Scientist: Our target is a DNA mimic protein DMP19 C-terminal domain-containing protein from Bacillota, possibly just one domain of it. The site is mostly helical, with some adjoining loops.

The target sequence is: MKVLVKKEKMENNEYYLWNRFIECLLNEEFGDDLSRIQKVAKHCFWYDAEMNSGGHSGYFECYSDENFDEIEKSLVNIGAEEYAKNFKIAIETGEKDDYIITDDKFGELTPVLTDIIRTYVMDNINEFFIIVG

The starting minibinder, 88 residues long, is: MPDFENFEDYVRSYARRLADNRRKRGNPPTPEEEEIVRALVAIAKRGSPTPAQRERLRELVAAARSGKLHRGLAVLIRIVYRKYLEDE

Colleague: Every structure and outcome here reflects a computed view of the interface rather than a laboratory measurement. Each round is compared with the best design so far, which we call the reference.

Scientist: We begin with R to Y at position 71, in binder helix 4, where arginine rests against target N52 and V112. Should this substitution be avoided?

Colleague: Yes, predicted binding drops. Tyrosine touches target N52 and T114, but neighbouring binder G72 loses its backbone hydrogen bond to target N52. The rigid ring may disturb that close approach.

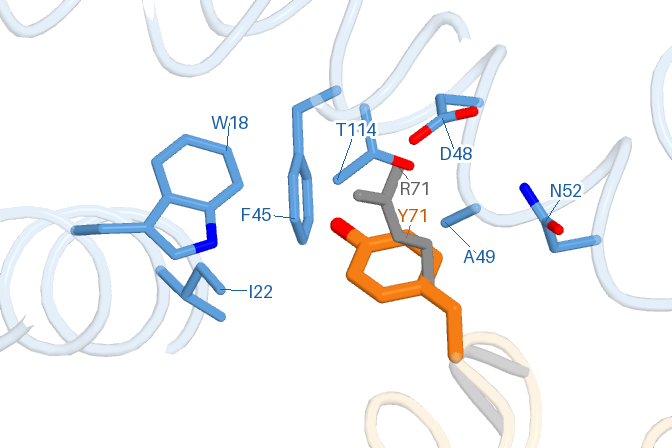
R to Y at position 71, with the old side chain gray, the new one orange, and target residues, including N52 and T114, blue. In every panel, a dashed line is a polar contact in that particular model; the description keeps to bonds found in a majority of the models.

Scientist: Binder Y10, in helix 1, only grazes target W46. Would Y to F at position 10 mature affinity?

Colleague: No, predicted affinity stays flat. Phenylalanine settles against target W46, suggesting the hydroxyl matters little. The reference keeps tyrosine.

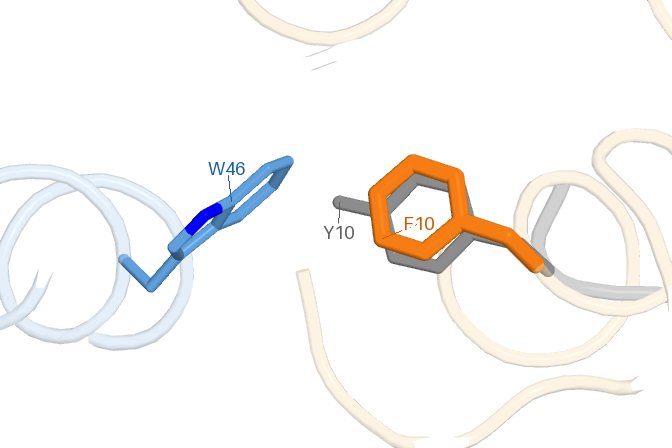
Y to F at position 10, beside target W46.

Scientist: Binder K83, in helix 4, hydrogen-bonds to target N27. Would the variant with K to T at position 83 bind less well than the reference?

Colleague: Yes, less well in the prediction. Threonine merely brushes target L26, the pose shifts, and binder G72 loses its backbone bond. Threonine is probably too short to reach target N27.

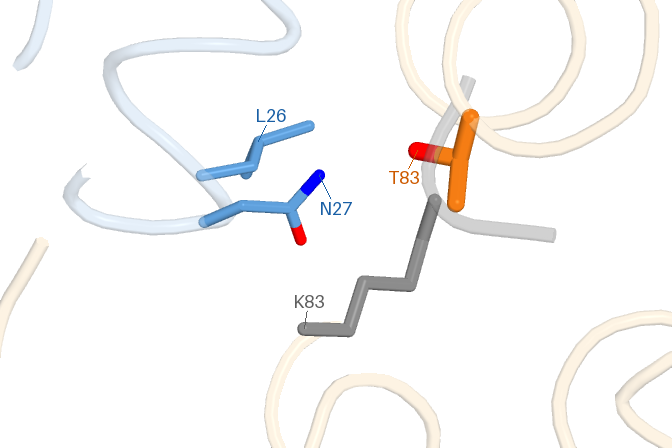
K to T at position 83, near target L26 and N27.

Scientist: Back to the arginine against target N52 and V112. Is R to F at position 71 harmful or helpful?

Colleague: Harmful to modelled binding. Phenylalanine contacts target F45, D48, A49, N52 and T114, but the binder shifts, and its R17 stops packing against target E50, G58 and C62. Accommodating either aromatic ring here seems to cost contacts elsewhere.

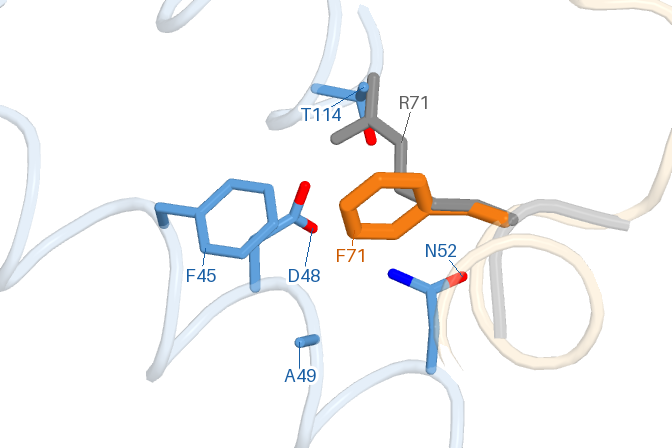
R to F at position 71, among target F45, D48, A49, N52 and T114.

Scientist: Binder N6 lies in a loop, with no steady target contact. Summarise the consequence of N to S at position 6.

Colleague: Greatly enhanced predicted binding, making this the reference. Serine has no steady contact either, although binder R25 now meets target I100, and binder R82 gains a salt bridge with target E23. Serine might help the start of helix 1 form, but local contacts don't explain the gain.

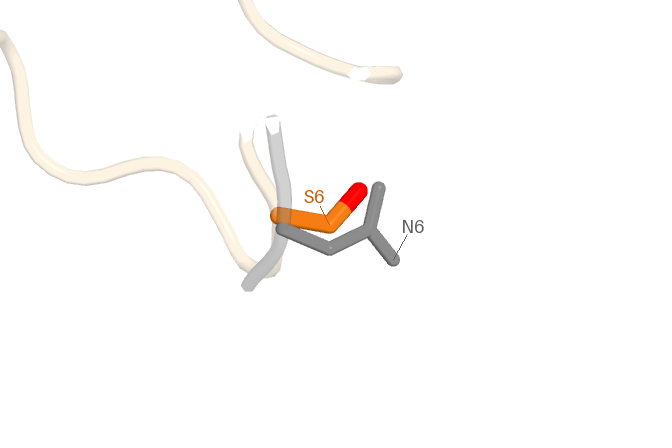
N to S at position 6, with no target residue close enough to draw.

Scientist: Next come R to S at position 16, K to L at 83 and E to N at 88. Binder R16 forms a salt bridge with target E61, binder K83 touches target L26 and bonds to N27, and the binder's terminal E88 has no steady partner. Should this combination be avoided?

Colleague: Yes, predicted binding drops sharply. Leucine still touches target L26, but the links to E61 and N27 vanish, and neither other new residue engages. Binder N21 and G72 also lose hydrogen bonds to the target backbone. Lost polar contacts may be responsible, though no substitution can be singled out.

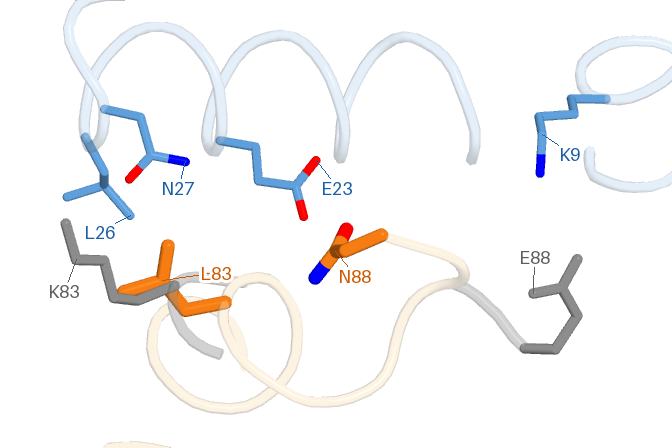
K to L at position 83 and E to N at 88, with target K9, E23, L26 and N27.

Scientist: Now take M to D at position 1, S to V at 13 and K to R at 24. The methionine lies against target W46, the serine grazes target C62, and the lysine bonds with target D98 and touches I100. Would these mature affinity?

Colleague: No, they severely erode predicted affinity. The binder cannot be placed reliably, so there are no contacts to show which substitution is responsible.

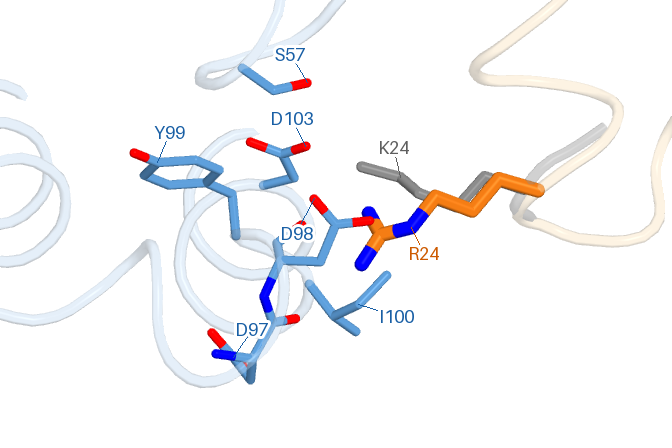
K to R at position 24, overlaid on the reference pose near target D98 and I100.

Scientist: Binder R82, in helix 4, touches target N19 and I22 and forms a salt bridge with E23. Would the variant with R to N at position 82 bind less well?

Colleague: No, it is expected to bind about as well. Asparagine keeps contact with target N19 and I22, so the salt bridge appears dispensable. The reference stays.

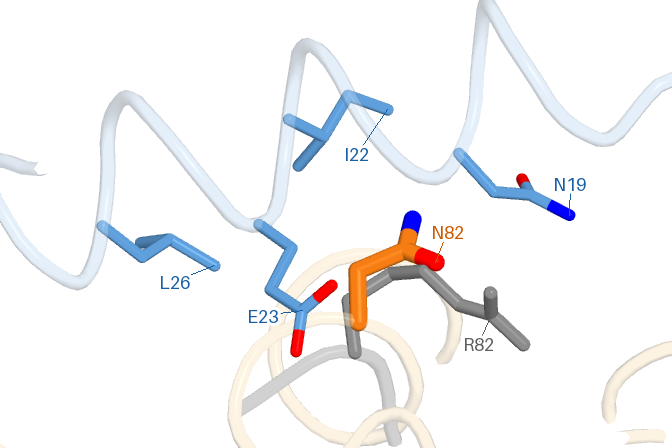
R to N at position 82, facing target N19, I22 and E23.

Scientist: Binder M1, in the opening loop, leans on target W46. Is M to Y at position 1 harmful or helpful?

Colleague: Harmful, by prediction. Tyrosine still meets target W46, while the salt bridge from binder R82 to target E23 disappears. Flexible methionine may fit better, but the contacts give no clear cause.

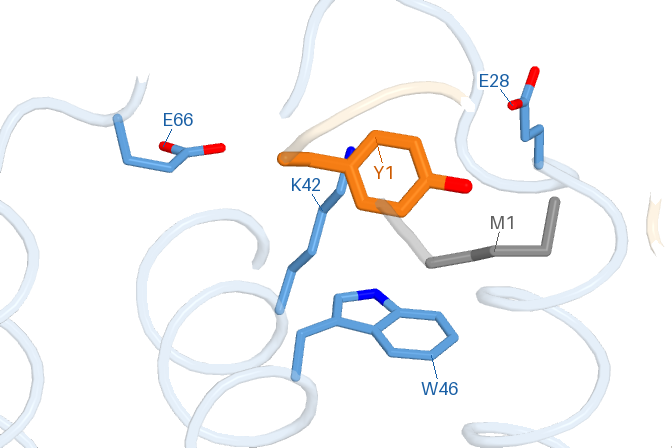
M to Y at position 1, near target K42 and W46.

Scientist: Return to the arginine against target N19, I22 and E23. Summarise the consequence of R to A at position 82.

Colleague: Enhanced predicted binding, and alanine is carried forward. It still touches target N19 and I22, while binder F7, R65 and I79 gain contacts with target L26, Y15 and F45, respectively. The salt bridges to target E23 and E61 go. A small, helix-favoring residue may let the surrounding surface seat better, in a way asparagine does not.

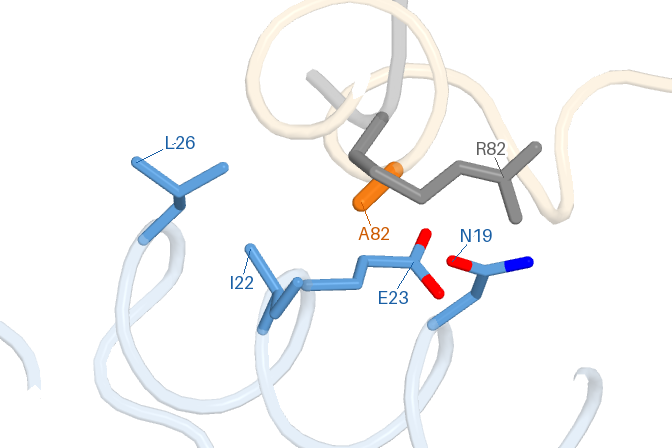
R to A at position 82, with target N19, I22, E23 and L26.

Scientist: Binder V75, in helix 4, sits against target A49 and N52. Should V to T at position 75 be avoided?

Colleague: Not necessarily; it's predicted to be neutral. Similarly shaped threonine still touches target A49 and hydrogen-bonds to N52, while binder E86 loses contacts. Gains and losses may cancel, and valine stays.

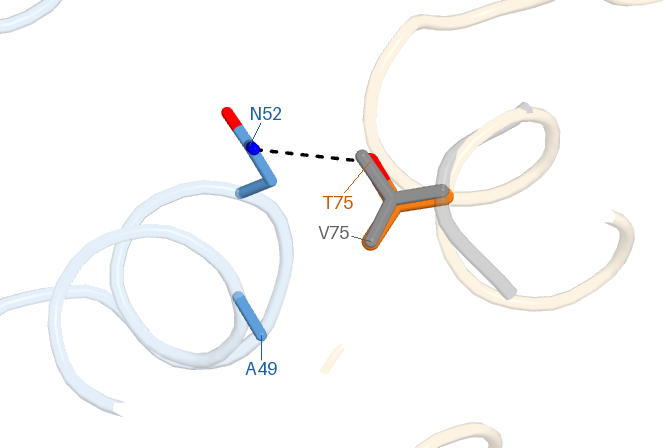
V to T at position 75, beside target A49 and N52.

Scientist: Farther along, binder L85 contacts target Y16, N19 and R20. Would L to M at position 85 count as affinity maturation?

Colleague: No, computed affinity stays level. Methionine makes no lasting contact, which suggests the leucine's packing contributes little.

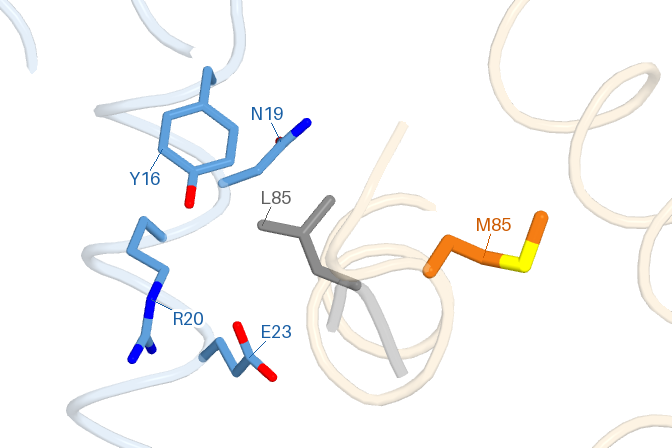
L to M at position 85, near target Y16, N19 and R20.

Scientist: Binder R25, in helix 1, forms a salt bridge with target D104. Would the variant with R to K at position 25 bind less well?

Colleague: No, about as well in the prediction. Lysine loses the bridge and just skims target D103, so that pairing seems optional. The reference is unchanged.

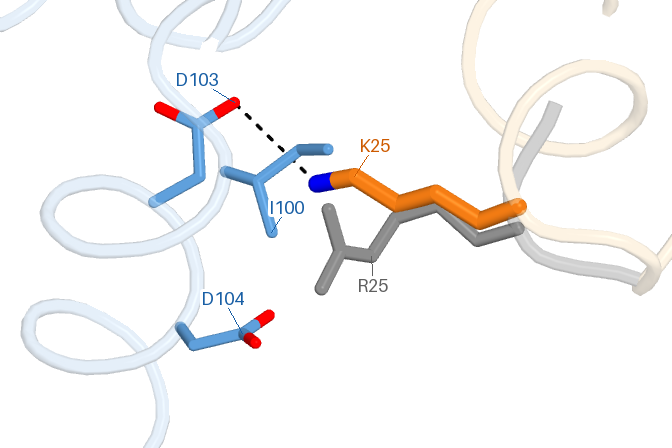
R to K at position 25, with target I100, D103 and D104.

Scientist: This round combines L to Y at position 69, R to E at 78 and E to A at 86. The first two lack steady contacts. Binder E86, in the tail, forms salt bridges with target K9 and R20 and bonds to Y16, while lying near target E23. Harmful or helpful?

Colleague: Helpful to predicted binding, so all three enter the reference. Binder Y69 has no steady partner, binder E78 grazes target N19, and the alanine nestles against target N19, R20 and E23. Binder D87 gains bonds to target K9, and binder R65 to target N19, while binder L85 disengages. Relieving repulsion from target E23 may help, but no substitution is tested alone.

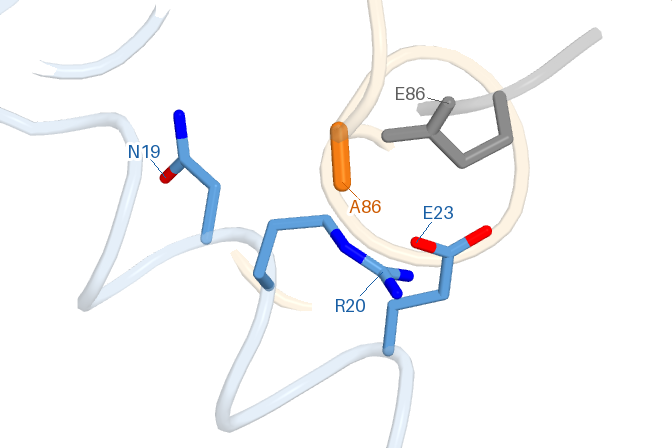
E to A at position 86, beside target N19, R20 and E23.

Scientist: Binder Y14, in helix 1, covers target A49 and S53. Summarise the consequence of Y to N at position 14.

Colleague: Essentially unaltered predicted binding. Asparagine hydrogen-bonds to target S53, perhaps compensating for the ring's lost packing.

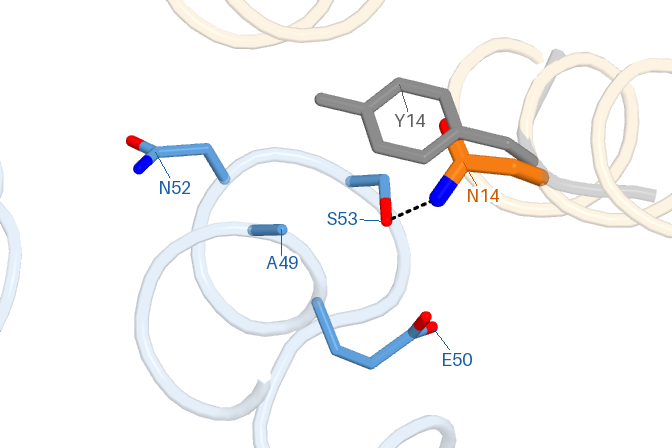
Y to N at position 14, facing target A49 and S53.

Scientist: Consider P to A at position 2, Y to F at 10 and R to M at 25. The old residues contact target Y63, W46 and D104, respectively. Should this set be avoided?

Colleague: Not necessarily; modelled binding is about the same. Alanine touches target C62 and Y63, bonding to the latter through its backbone. Phenylalanine stays on target W46, and methionine trades the salt bridge for packing against target I100. Individual effects could offset one another, and none is carried forward.

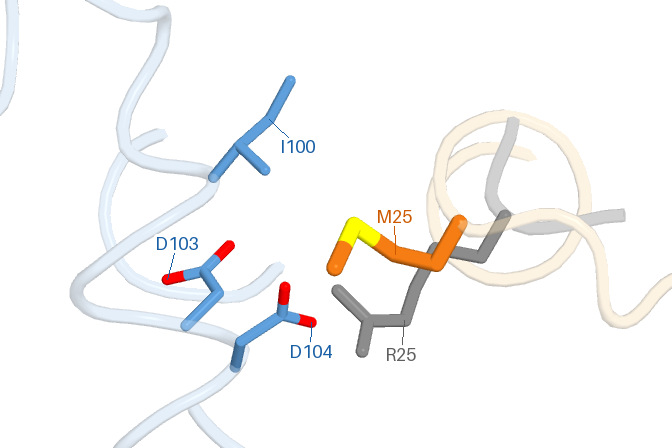
R to M at position 25, near target I100, D103 and D104.

Scientist: Binder K83 still lies against target L26 and bonds to N27. Would K to Q at position 83 mature affinity?

Colleague: No, predicted affinity holds steady. Glutamine preserves both interactions. Taken with the threonine result, this suggests reach and hydrogen bonding matter more than charge.

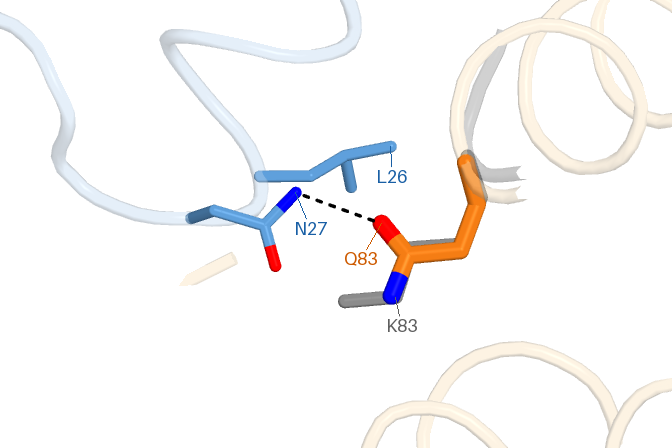
K to Q at position 83, beside target L26 and N27.

Scientist: Next are M to L at position 1, P to M at 2 and A to Q at 82. The original methionine touches target W46, the proline target Y63, and the alanine target N19 and I22. Would this variant bind less well?

Colleague: Yes, far less well by prediction. Leucine moves to target K42, the new methionine takes over target W46, and glutamine keeps alanine's partners. Binder R65 loses hold of target Y15 and N19. A rearranged opening loop or added bulk at position 82 could contribute, but their effects can't be separated.

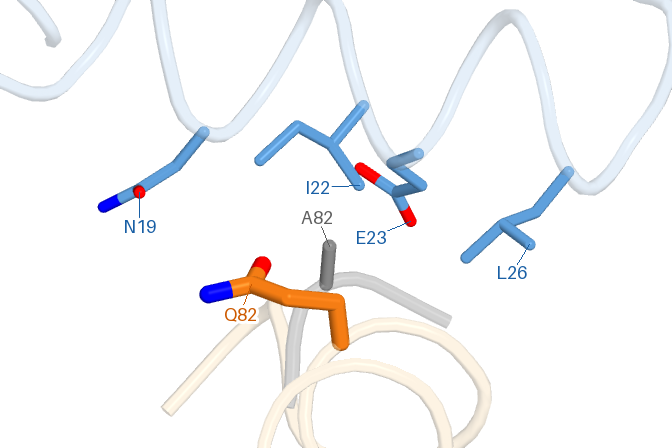
A to Q at position 82, among target N19, I22, E23 and L26.

Scientist: Again, binder Y14 rests on target A49 and S53. Is Y to H at position 14 harmful or helpful?

Colleague: Neither; the prediction is roughly neutral. Histidine touches target S53 and bonds to it through its backbone. As with asparagine, keeping some contact there may suffice.

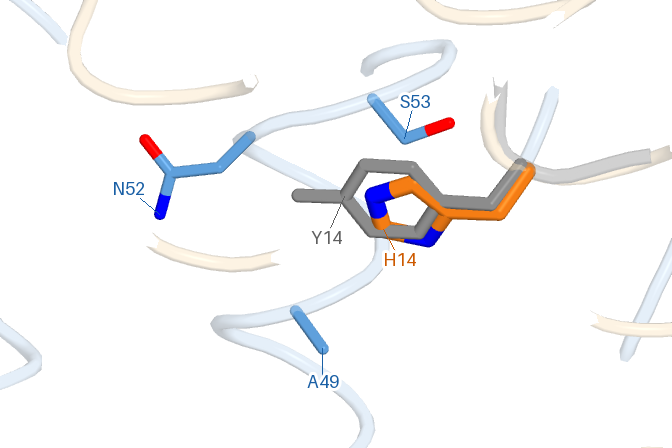
Y to H at position 14, with target A49, N52 and S53.

Scientist: Which design ranks best overall?

Colleague: The one carrying N to S at position 6, L to Y at 69, R to E at 78, R to A at 82 and E to A at 86. It ranks far above the start, with a confidently predicted interface.

Its sequence is: MPDFESFEDYVRSYARRLADNRRKRGNPPTPEEEEIVRALVAIAKRGSPTPAQRERLRELVAAARSGKYHRGLAVLIEIVYAKYLADE

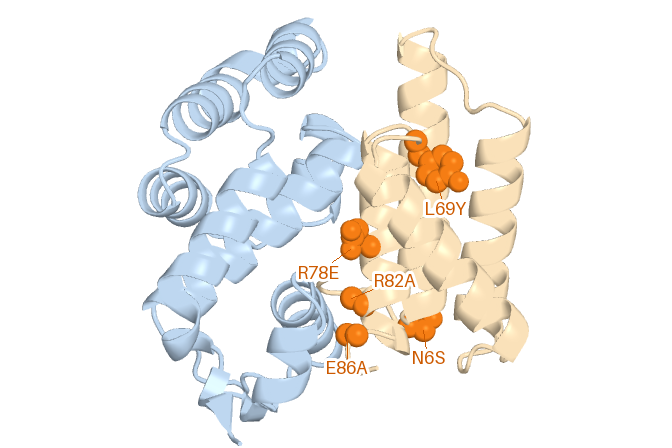
The whole final complex, with the target pale blue, the binder pale orange, and side chains differing from the start as orange spheres.

Scientist: So what does this target want from a binder?

Colleague: The predictions favor an interface carried mainly by helices 1 and 4. Binder M1 and Y10 cover target W46, while binder F7 and I79 offer hydrophobic surfaces to target L26. Binder R17 and K24 pair positive charges with target E50 and D98, and binder N21 bonds to the backbone of target S53. Binder R65 and D87 add polar links to target N19 and K9, respectively. Most of these are not tested individually.

Among the binder positions varied, the predictions favor serine at 6, alanine at 82, arginine at 71 and a long hydrogen-bonding side chain, lysine or glutamine, at 83. They favor tyrosine at 69, glutamate at 78 and alanine at 86 as a group. Positions 10, 14, 25, 75 and 85 tolerate the alternatives tried.

They disfavor tyrosine or phenylalanine at 71, tyrosine at 1 and threonine at 83, as well as the combinations that replace binder M1 or put leucine at 83. Overall, they seem to favor side chains that let the whole binder sit well over those that simply add local contacts.